# Reading a helical surface: a small binder for a YraN family protein

The target is a YraN family protein from Oligoflexus, and the sequence shown may be one domain of it. The binder is a minibinder of 63 residues. Both the structures and the outcomes discussed here come from computation, not from experiment, so whether any design truly binds is unknown.

Target sequence: MRSLVITLAPRYKRARRGEALVAQWLSQRGFHIISQNFRRKALELDLVAVKGRELLIIEVKTRGRDMDDWQQLIPPRKLSALWRGSARFLWEYPEYSEHTVHLGLALVSEGTRPSIAWMRLPAEESWT

Starting design: SKKKEIIEAAEDFLDFFKKLIKDNPKNKSLKNIALNFAQVLEFYSEEAKKVAKEIAEIIKERQ

Here is the predicted structure of the unmutated complex.
């Protein structure tokens, strides 16, 4: 799996939660955020975004060391829960039934300069 | 164990997915979701890879 690390420019709003930083970053890359904190019983999706025919289901992590250990950030039960939540989302919002669905994993570092490490799962392309 | 957790997660997903595609046969994104899950699952273990192949075969049979 290939990943992308982005150091956020100073113009990004300081956010109390990593989700807001990721949402702002995706919006600036042309995505429209269509859902935040989608919750149905045991199913939870942090962010859902769309651009053209791609629908991203985004998991945001603020703890973790790096993307090299992404399986630890998303253990198998979490992976299953994310895909089950994605299926529930598409059932509720059938207007996206023709979109190509990818998971996005974002690891947010909020140190001196905030940064986002980003990976699509499965990884077909990287962003620049 | 980690091996048991991987298999249980994959089997739970497969049961859920079979019901959804049966109830929504024309929703192409549900099949895309299952194929993408299978592709990602392959990176967890050899056991997970075998389950992933089963998922992919089931999807092919329903196309």
């Amino acid at each position: 799996m290939r990943s992308l690390v982005i150091t956020l420019a100073p113009r990004y709003k300081r956010a109390r939660r990593g989700e807001a930083l990721v949402a702002q970053w995706l919006s600036q890359r042309g995505f429209h955020i269509i859902s935040q904190n989608f919750r149905r019983k045991a199913l939870e999706l942090d962010l859902v975004a769309v651009k053209g025919r791609e629908l991203l289901i985004i998991e945001v992590k603020t703890r973790g060391r790096d993307m090299d250990d992404w399986q630890q950030l998303i253990p198998p039960r979490k992976l299953s829960a994310l895909w089950r939540g994605s299926a529930r989302f598409l059932w509720e919002y059938p207007e996206y039934s023709e979109h190509t669905v990818h998971l996005g994993l974002a690891l947010v570092s909020e140190g001196t300069r905030p940064s986002i490490a980003w990976m699509r799962l499965p990884a077909e392309e990287s962003w620049t | 164990s980690k091996k048991k957790e991987i298999i249980e997660a994959a089997e739970d997903f497969l049961d859920f997915f079979k019901k959804l595609i049966k109830d929504n046969p024309k929703n192409k994104s549900l099949k895309n979701i299952a194929l993408n899950f299978a592709q990602v699952l392959e990176f967890y273990s050899e056991e997970a890879k075998k389950v992933a192949k089963e998922i992919a075969e089931i999807i092919k049979e329903r196309q």

The site on the target is mostly helical: Trp70 and Gln71, then a run from Pro76 to Trp91 that mixes greasy residues (Leu79, Trp83, Ala87, Leu90) with positive ones (Arg77, Arg84, Arg88). Strand residues Leu43, Val101 and Leu121 border it, as do loop residues Ile74, Pro75, Ser97, Pro122 and Ala123. The binder lays two helices on this surface. In the starting design, helix 1 places Ile6, Ala9, Phe13 and Phe16 there, and helix 2 places Ile33, Phe37, Val40, Phe43 and Tyr44.

Each trial changes the incumbent, the best design so far, and a variant replaces it only by ranking better.

## Helix 2's far end and the middle of helix 1

Problem: Trial 1 makes the swap leucine 41 to isoleucine, in helix 2. Does moving a branch on a side chain of equal size matter?

Solution: The variant ranks far lower by the model, and the starting design remains the incumbent. Leu41 only grazes the target's Leu79, and Ile41 has no steady contact. Elsewhere, Leu20 loses the target's Ala87, Asn27 loses Ser97 and Tyr44 loses Pro75. These losses look small beside so large a drop, so the contacts explain it only in part.

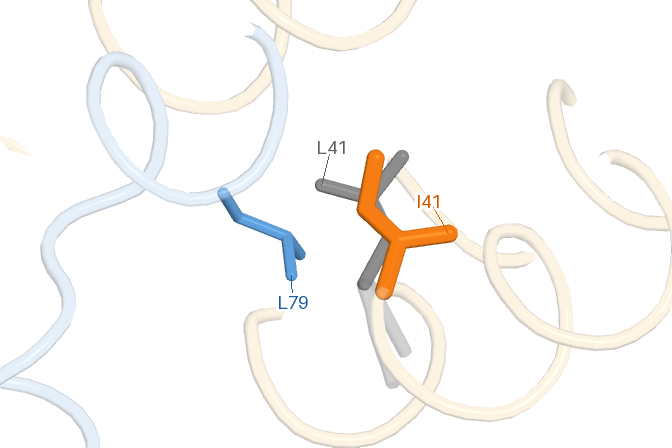
Close-up of leucine 41 to isoleucine, with the old side chain in gray, the new one in orange and the target's Leu79 in blue. In every panel, a dashed line is a polar contact in that particular model; some don't hold up in repeat predictions, and the text doesn't count them.

Problem: Trial 2 makes the swap phenylalanine 43 to glutamine, near the end of the binding stretch of helix 2. Should this place be greasy or polar?

Solution: Predicted affinity rises, and the variant becomes the incumbent. Phe43 lies against the target's Met1 and Trp70. Gln43 instead touches Pro122, and its side chain hydrogen-bonds to the backbone of Ala123. Asn32 and Asn36 lose their bonds to the backbone of Val101, while Phe16 gains Leu43. A likely reason is that a polar amide can satisfy exposed target backbone, which a phenyl ring cannot.

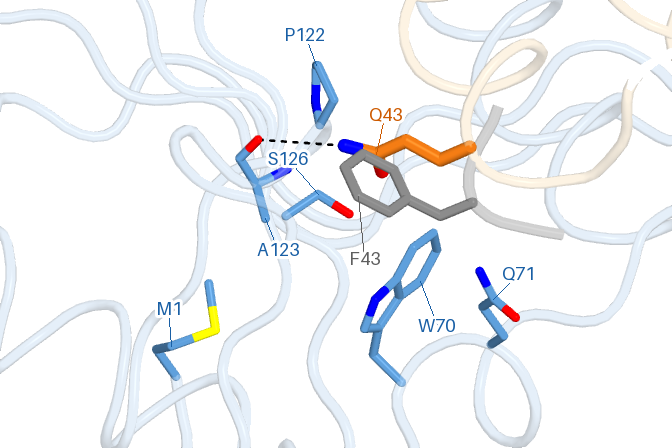
Close-up of phenylalanine 43 to glutamine, with target residues Met1, Trp70, Gln71, Pro122, Ala123 and Ser126.

Problem: Trial 3 makes two swaps together, phenylalanine 16 to tyrosine in helix 1 and asparagine 24 to histidine in the loop between the helices. What do a hydroxyl and a new ring do?

Solution: The pair is more likely to bind, by the model, and both swaps are carried forward. Tyr16 keeps the target's Leu43 and Arg84 but gives up Ala87 and Arg88. His24 hydrogen-bonds to Trp91 and lies against it, where Asn24 made only slight contact. Asn36 also regains its bond to the backbone of Val101. The new polar, aromatic contact with Trp91 may help, but nothing here separates the two swaps.

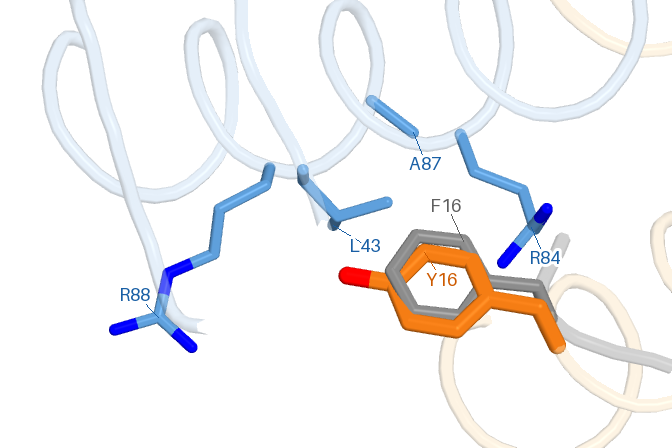
Close-up of phenylalanine 16 to tyrosine, with target residues Leu43, Arg84, Ala87 and Arg88.

## The core of helix 2

Problem: Trial 4 makes the swap isoleucine 33 to valine, mid-interface in helix 2. Can the site spare one carbon?

Solution: The variant ranks lower, and the incumbent stays. Ile33 touches the target's Trp83, Ala87, Leu90 and Val101; Val33 reaches only Trp83 and Val101. A new salt bridge from Lys28 to Glu98 doesn't make up for it in the ranking. The shorter side chain probably leaves greasy surface poorly covered.

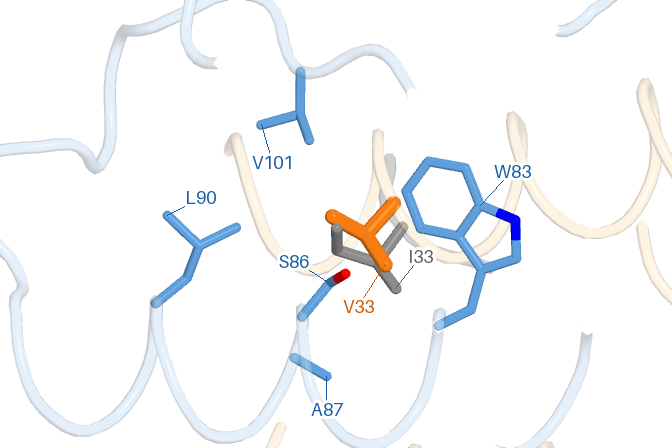
Close-up of isoleucine 33 to valine, with target residues Trp83, Ser86, Ala87, Leu90 and Val101.

Problem: Trial 5 makes the swap glutamine 43 to serine. Is being polar enough at this position, or does length count too?

Solution: Predicted affinity falls, and Gln43 stays. In the incumbent, Gln43 touches the target's Trp70, Pro122 and Ala123, its side chain bonds to the backbone of Ala123, and its own backbone bonds to Gln71. Ser43 merely brushes Trp70 and Gln71. Serine is polar but short, which probably puts the Ala123 backbone out of reach.

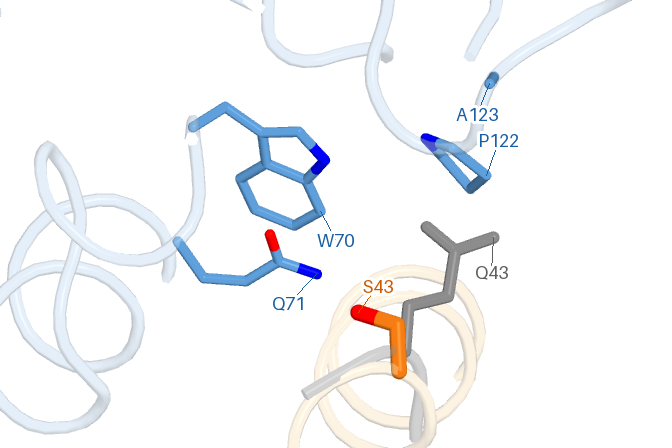
Close-up of glutamine 43 to serine, with target residues Trp70, Gln71, Pro122 and Ala123.

Problem: Trial 6 makes two swaps in helix 2, phenylalanine 37 to lysine and leucine 41 to phenylalanine. How does the site take a charge and a ring one turn apart?

Solution: The pair ranks far lower, and the incumbent holds. Phe37 sits on the target's Leu79, Ser80 and Trp83, and Leu41 on Leu79. The variant's pose is too uncertain for its contacts to be read. A charged lysine suits that greasy patch badly, which may contribute, but the two swaps cannot be separated.

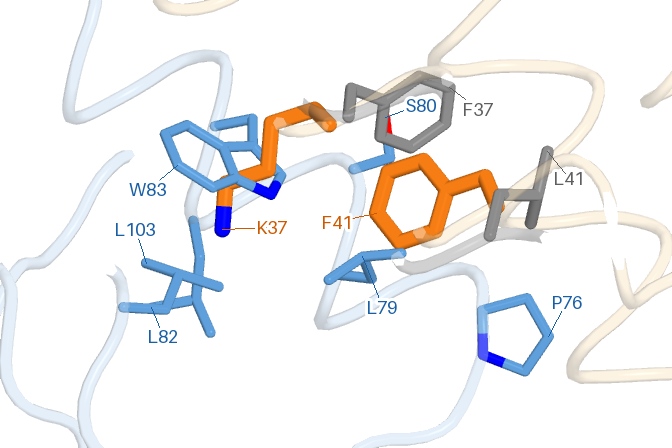
Close-up of phenylalanine 37 to lysine and leucine 41 to phenylalanine, the variant laid onto the earlier design's pose, with target residues Pro76, Leu79, Ser80, Leu82, Trp83 and Leu103.

## Where both helices meet the target's Trp83 and Arg84

Problem: Trial 7 makes the swap tyrosine 16 to glycine in helix 1. What is this side chain worth?

Solution: By the model, the variant is much less likely to bind, and Tyr16 stays. Tyr16 touches the target's Leu43 and Arg84; Gly16 has no steady contact. Lys28 gains a salt bridge with Glu98 and Ser29 gains Leu90, yet the ranking still drops. With no side chain, glycine leaves that surface uncovered, the likeliest reason for the loss.

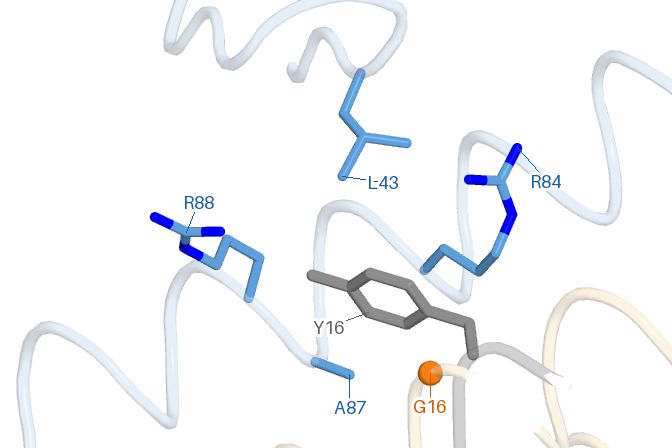
Close-up of tyrosine 16 to glycine, with target residues Leu43, Arg84, Ala87 and Arg88.

Problem: Trial 8 makes the swap asparagine 36 to phenylalanine in helix 2. Is a large ring a fair exchange for a small amide?

Solution: The variant ranks worse, and the incumbent is unchanged. Both side chains lie on the target's Trp83, but only Asn36 also hydrogen-bonds to the backbone of Val101. Phenylalanine's ring cannot replace that bond, a plausible cause of the drop. Phe13's backbone bond to Ser80 and Val40's contact with Trp70 go as well.

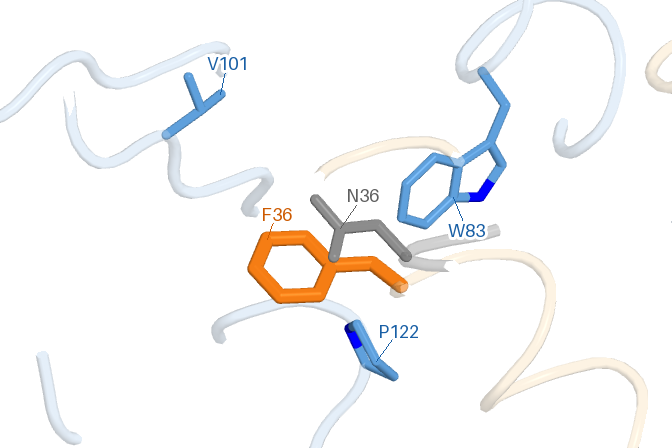
Close-up of asparagine 36 to phenylalanine, with target residues Trp83, Val101 and Pro122.

Problem: Trial 9 makes two swaps in helix 1, alanine 9 to leucine and phenylalanine 13 to arginine. What follows from more bulk at one position and a positive charge at the next?

Solution: Predicted affinity decreases sharply, and neither swap is kept. Leu9 trades the target's Pro76 for Arg77 and Ser80, and loses the backbone bond to Ser80. Arg13 still touches Trp83 and Arg84 and its side chain bonds to Ser80, but it sits close to Arg84. Repulsion between like charges may be part of the cost, though the swaps came together.

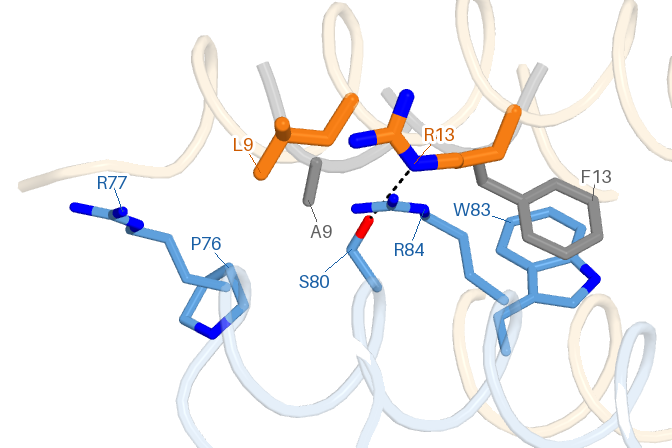
Close-up of phenylalanine 13 to arginine and alanine 9 to leucine, with target residues Pro76, Arg77, Ser80, Trp83 and Arg84.

## The ends of helix 2 and the start of helix 1

Problem: Trial 10 makes the swap tyrosine 44 to methionine, near the end of the binding stretch of helix 2. Can a flexible greasy chain stand in for a ring with a hydroxyl?

Solution: The variant is less likely to bind, by the model, and Tyr44 stays. Tyr44 covers the target's Trp70, Gln71, Pro75, Pro76 and Leu79, and its side chain bonds to the backbone of Ile74. Met44 gives up all of these and touches Trp127 instead. Methionine has neither the ring nor the hydroxyl, which probably accounts for much of the loss.

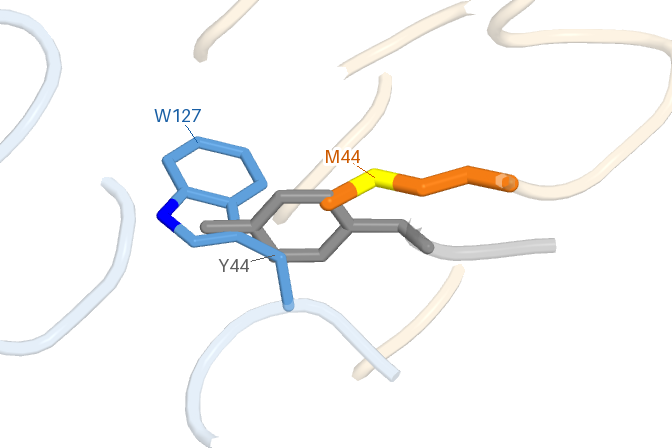
Close-up of tyrosine 44 to methionine, the old binder laid onto the new pose, with target residue Trp127.

Problem: Trial 11 makes two swaps in helix 2, serine 29 to alanine at its start and glutamine 39 to glutamate further along. Do such small changes register?

Solution: The pair ranks far worse, and the incumbent stands. Yet Ala29 keeps the target's Ser97, adds Leu90 and gains a backbone-to-backbone bond with Ser97, while Glu39 touches Pro122 more fully than Gln39 did. The contacts do not explain this result, and neither swap can be singled out.

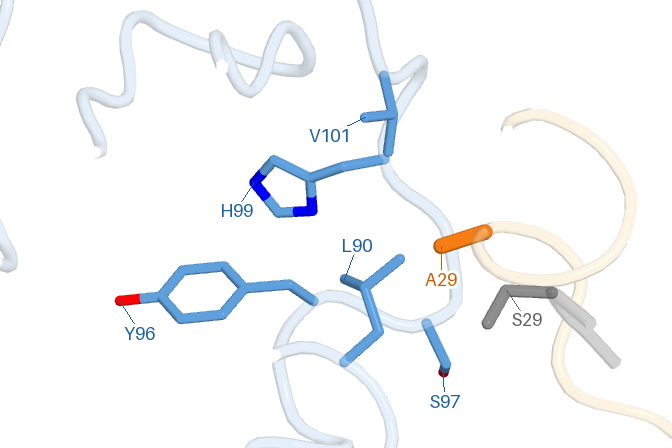
Close-up of serine 29 to alanine, with target residues Leu90, Tyr96, Ser97, His99 and Val101.

Problem: Trial 12 makes the swap glutamate 5 to tyrosine, early in helix 1. Is an edge position with so little contact free to change?

Solution: The variant ranks far lower, and Glu5 stays. Glu5 just touches the target's Pro76, and Tyr5 does little more, grazing Pro76 and Arg77. Further along, Phe13 loses its backbone bond to Ser80 and its contact with Arg84, and Tyr16 loses Leu43. Giving up a negative charge near Arg77 may matter, but this is a tentative reading.

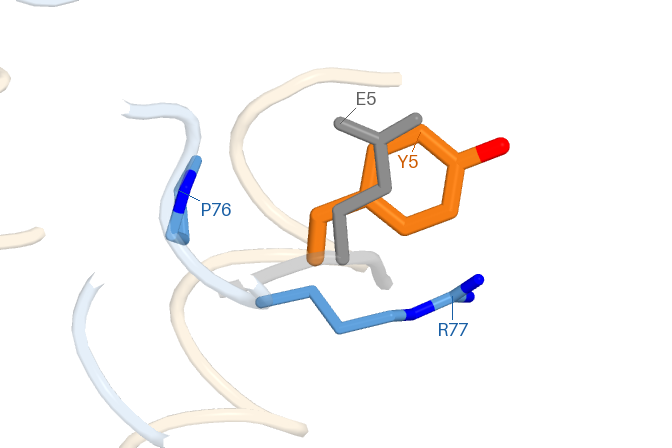
Close-up of glutamate 5 to tyrosine, with target residues Pro76 and Arg77.

Problem: Trial 13 makes two swaps, glutamate 5 to phenylalanine and isoleucine 33 to tyrosine. What happens when both helices receive a ring?

Solution: Predicted affinity falls a long way, and the incumbent remains. Phe5 does gain the target's Pro75 and Pro76. Tyr33 touches Ser86, Ala87, Leu90 and Val101 and bonds to the backbone of Trp83, but no longer lies against that residue's side of the site as Ile33 did. The whole pose shifts, and Ala9 loses its backbone bond to Ser80. The larger ring at 33 may force the shift, though the swaps are not separated.

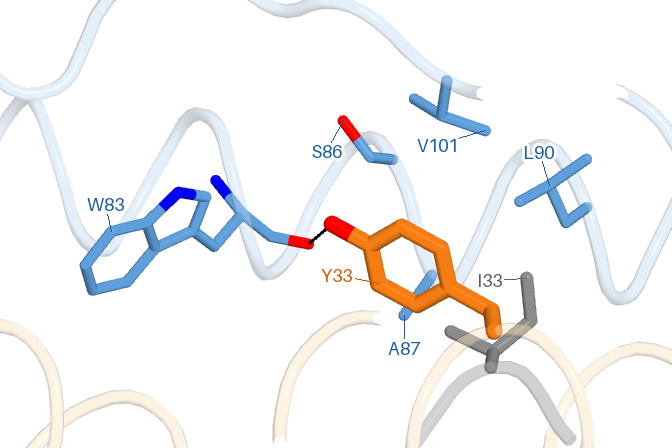
Close-up of isoleucine 33 to tyrosine, the old binder laid onto the new pose, with target residues Trp83, Ser86, Ala87, Leu90 and Val101.

## Across the interface, from the loop to the helix ends

Problem: Trial 14 makes two swaps in helix 2, leucine 30 to methionine and valine 40 to tyrosine. Is there room for longer side chains here?

Solution: The variant ranks about level with the incumbent, which therefore stays. Met30 keeps the target's Ala87 and adds Leu90 and Trp91. Tyr40 keeps Leu79 and Pro122 and finds Trp127, but loses Trp70 and Leu121. The pose shifts, and Asn36 loses both Trp83 and its bond to Val101. Gains and losses may roughly cancel.

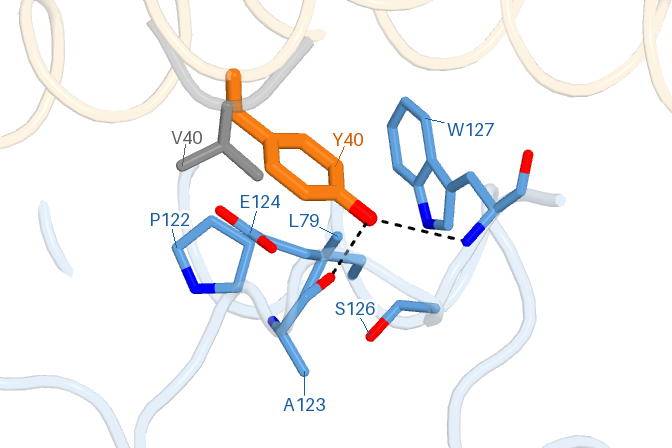
Close-up of valine 40 to tyrosine, the old binder laid onto the new pose, with target residues Leu79, Pro122, Ala123, Glu124, Ser126 and Trp127.

Problem: Trial 15 makes two swaps in helix 1, phenylalanine 13 to asparagine and tyrosine 16 to threonine. Can hydrogen bonds pay for two lost rings?

Solution: The pair ranks much worse, and both rings stay. Asn13's side chain bonds to the target's Ser80 and Arg84, but it no longer touches Trp83. Thr16 keeps Arg84 and loses Leu43. The smaller polar side chains probably cover too little greasy surface, with the blame shared between them.

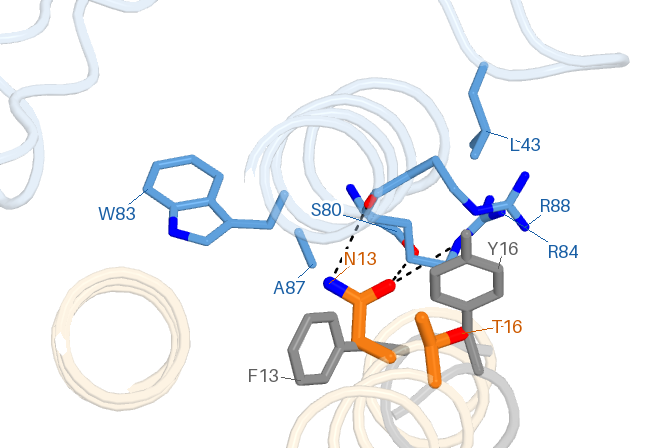
Close-up of phenylalanine 13 to asparagine and tyrosine 16 to threonine, with target residues Leu43, Ser80, Trp83, Arg84, Ala87 and Arg88.

Problem: Trial 16 makes the swap asparagine 27 to leucine, in the loop. Can a greasy side chain find a use here?

Solution: The variant is far less likely to bind, by the model, and Asn27 stays. Asn27 has no steady contact, and Leu27 only skims the target's Ser97. Phe13 and Asn36 lose their bonds to Ser80 and Val101. Leucine gains almost nothing greasy to cover, which may count against it, but the size of the drop is not fully explained.

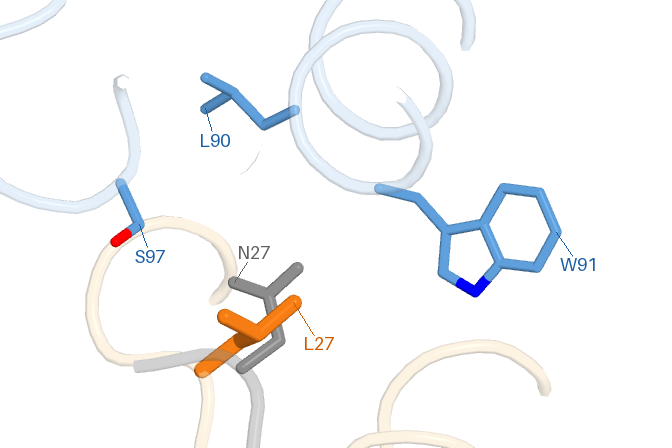
Close-up of asparagine 27 to leucine, with target residues Leu90, Trp91 and Ser97.

Problem: Trial 17 makes the swap glutamate 5 to threonine. Does a small polar residue suit this edge?

Solution: Predicted affinity drops steeply, and Glu5 is retained. Thr5 touches the target's Arg77, Ala9 gains Arg77 too, and Lys28 forms a salt bridge with Glu98; only Phe13's contact with Arg84 is lost. The contacts do not account for the fall. As in the other swaps here, a negative charge near Arg77 is gone, which may be the common thread.

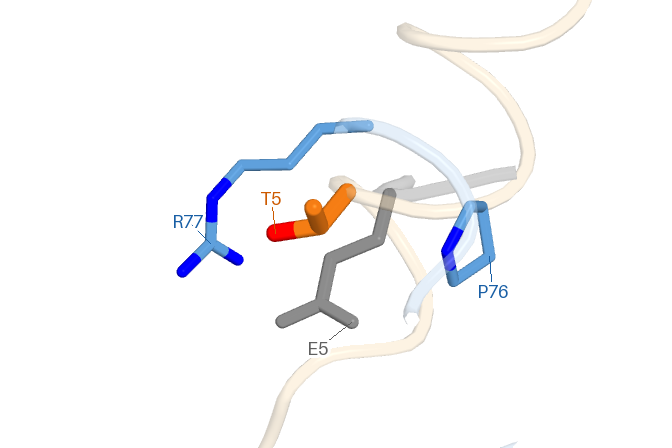
Close-up of glutamate 5 to threonine, with target residues Pro76 and Arg77.

Problem: Trial 18 makes the swap phenylalanine 37 to asparagine, in the middle of helix 2. Can an uncharged polar residue work here?

Solution: It ranks far below the incumbent, which stays. Asn37 hydrogen-bonds to the target's Trp83 and still touches it, but Leu79 and Ser80 are lost. One bond probably cannot repay the greasy cover a phenyl ring provides.

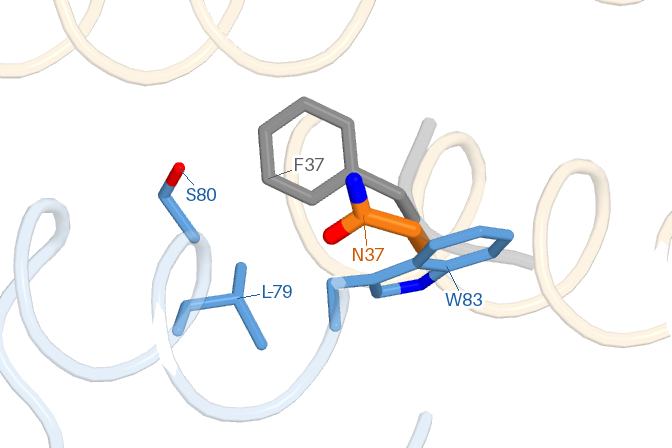
Close-up of phenylalanine 37 to asparagine, with target residues Leu79, Ser80 and Trp83.

Problem: Trial 19 makes two swaps, alanine 9 to leucine in helix 1 and valine 40 to phenylalanine in helix 2. Does extra greasy bulk on both helices help?

Solution: The ranking is essentially unchanged, so the incumbent stays. Leu9 touches the target's Pro76, Arg77 and Ser80 but loses the backbone bond to Ser80. Phe40 gains Trp83 and gives up Trp70 and Leu121. Here too, new contacts may simply offset lost ones.

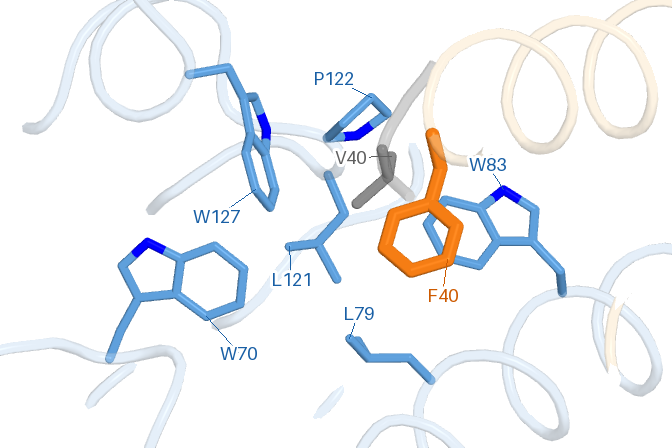
Close-up of valine 40 to phenylalanine, with target residues Trp70, Leu79, Trp83, Leu121, Pro122 and Trp127.

## The whole interface

The best design overall is the one from trial 3. It carries phenylalanine 43 to glutamine, phenylalanine 16 to tyrosine and asparagine 24 to histidine, and it ranks far better than the start by the model.

Final design: SKKKEIIEAAEDFLDYFKKLIKDHPKNKSLKNIALNFAQVLEQYSEEAKKVAKEIAEIIKERQ

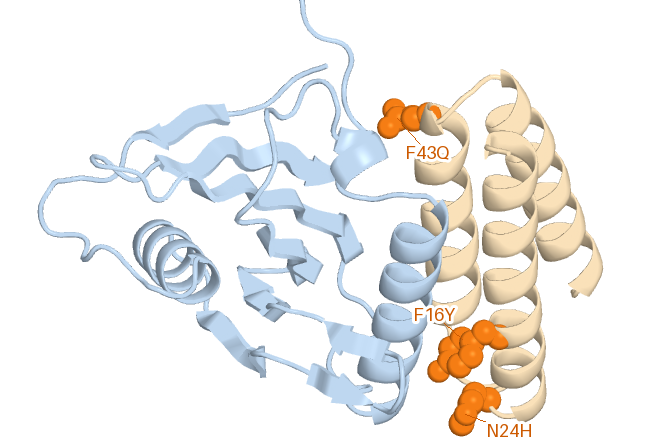
The whole final complex, with the target in pale blue, the binder in pale orange and the side chains that differ from the start as orange spheres.

## What this target wants from a binder

The predictions favor a greasy center with selected polar contacts around it. At 37, keep phenylalanine over the target's Leu79 and Trp83: asparagine alone costs a great deal, and lysine fares as badly in a pair. At 33, isoleucine fits best of those tried; valine is too small, and tyrosine fails in a pair. At 16, an aromatic side chain beside Leu43 and Arg84 is favored, and glycine is costly. Phenylalanine at 13 is probably worth keeping, though both of its replacements were tested alongside other swaps.

Polar groups pay where they meet target backbone. Glutamine at 43 reaches Ala123, while serine falls short and phenylalanine ranks lower. Asparagine at 36 bonds to Val101 and beats phenylalanine, and tyrosine at 44 combines broad cover with a bond to Ile74. Histidine at 24 meets Trp91, but its own share of the gain is unproven.

Some positions matter more than their contacts suggest. Glutamate 5, leucine 41 and asparagine 27 touch little, yet every swap tried at them ranks far lower, alone or in a pair. Positions 30 and 40 look more tolerant, and leucine at 9 is unsettled, level in one pair and far worse in another. Avoid polar replacements in the greasy center, positive charge near Arg84, and the assumption that a quiet position is a free one.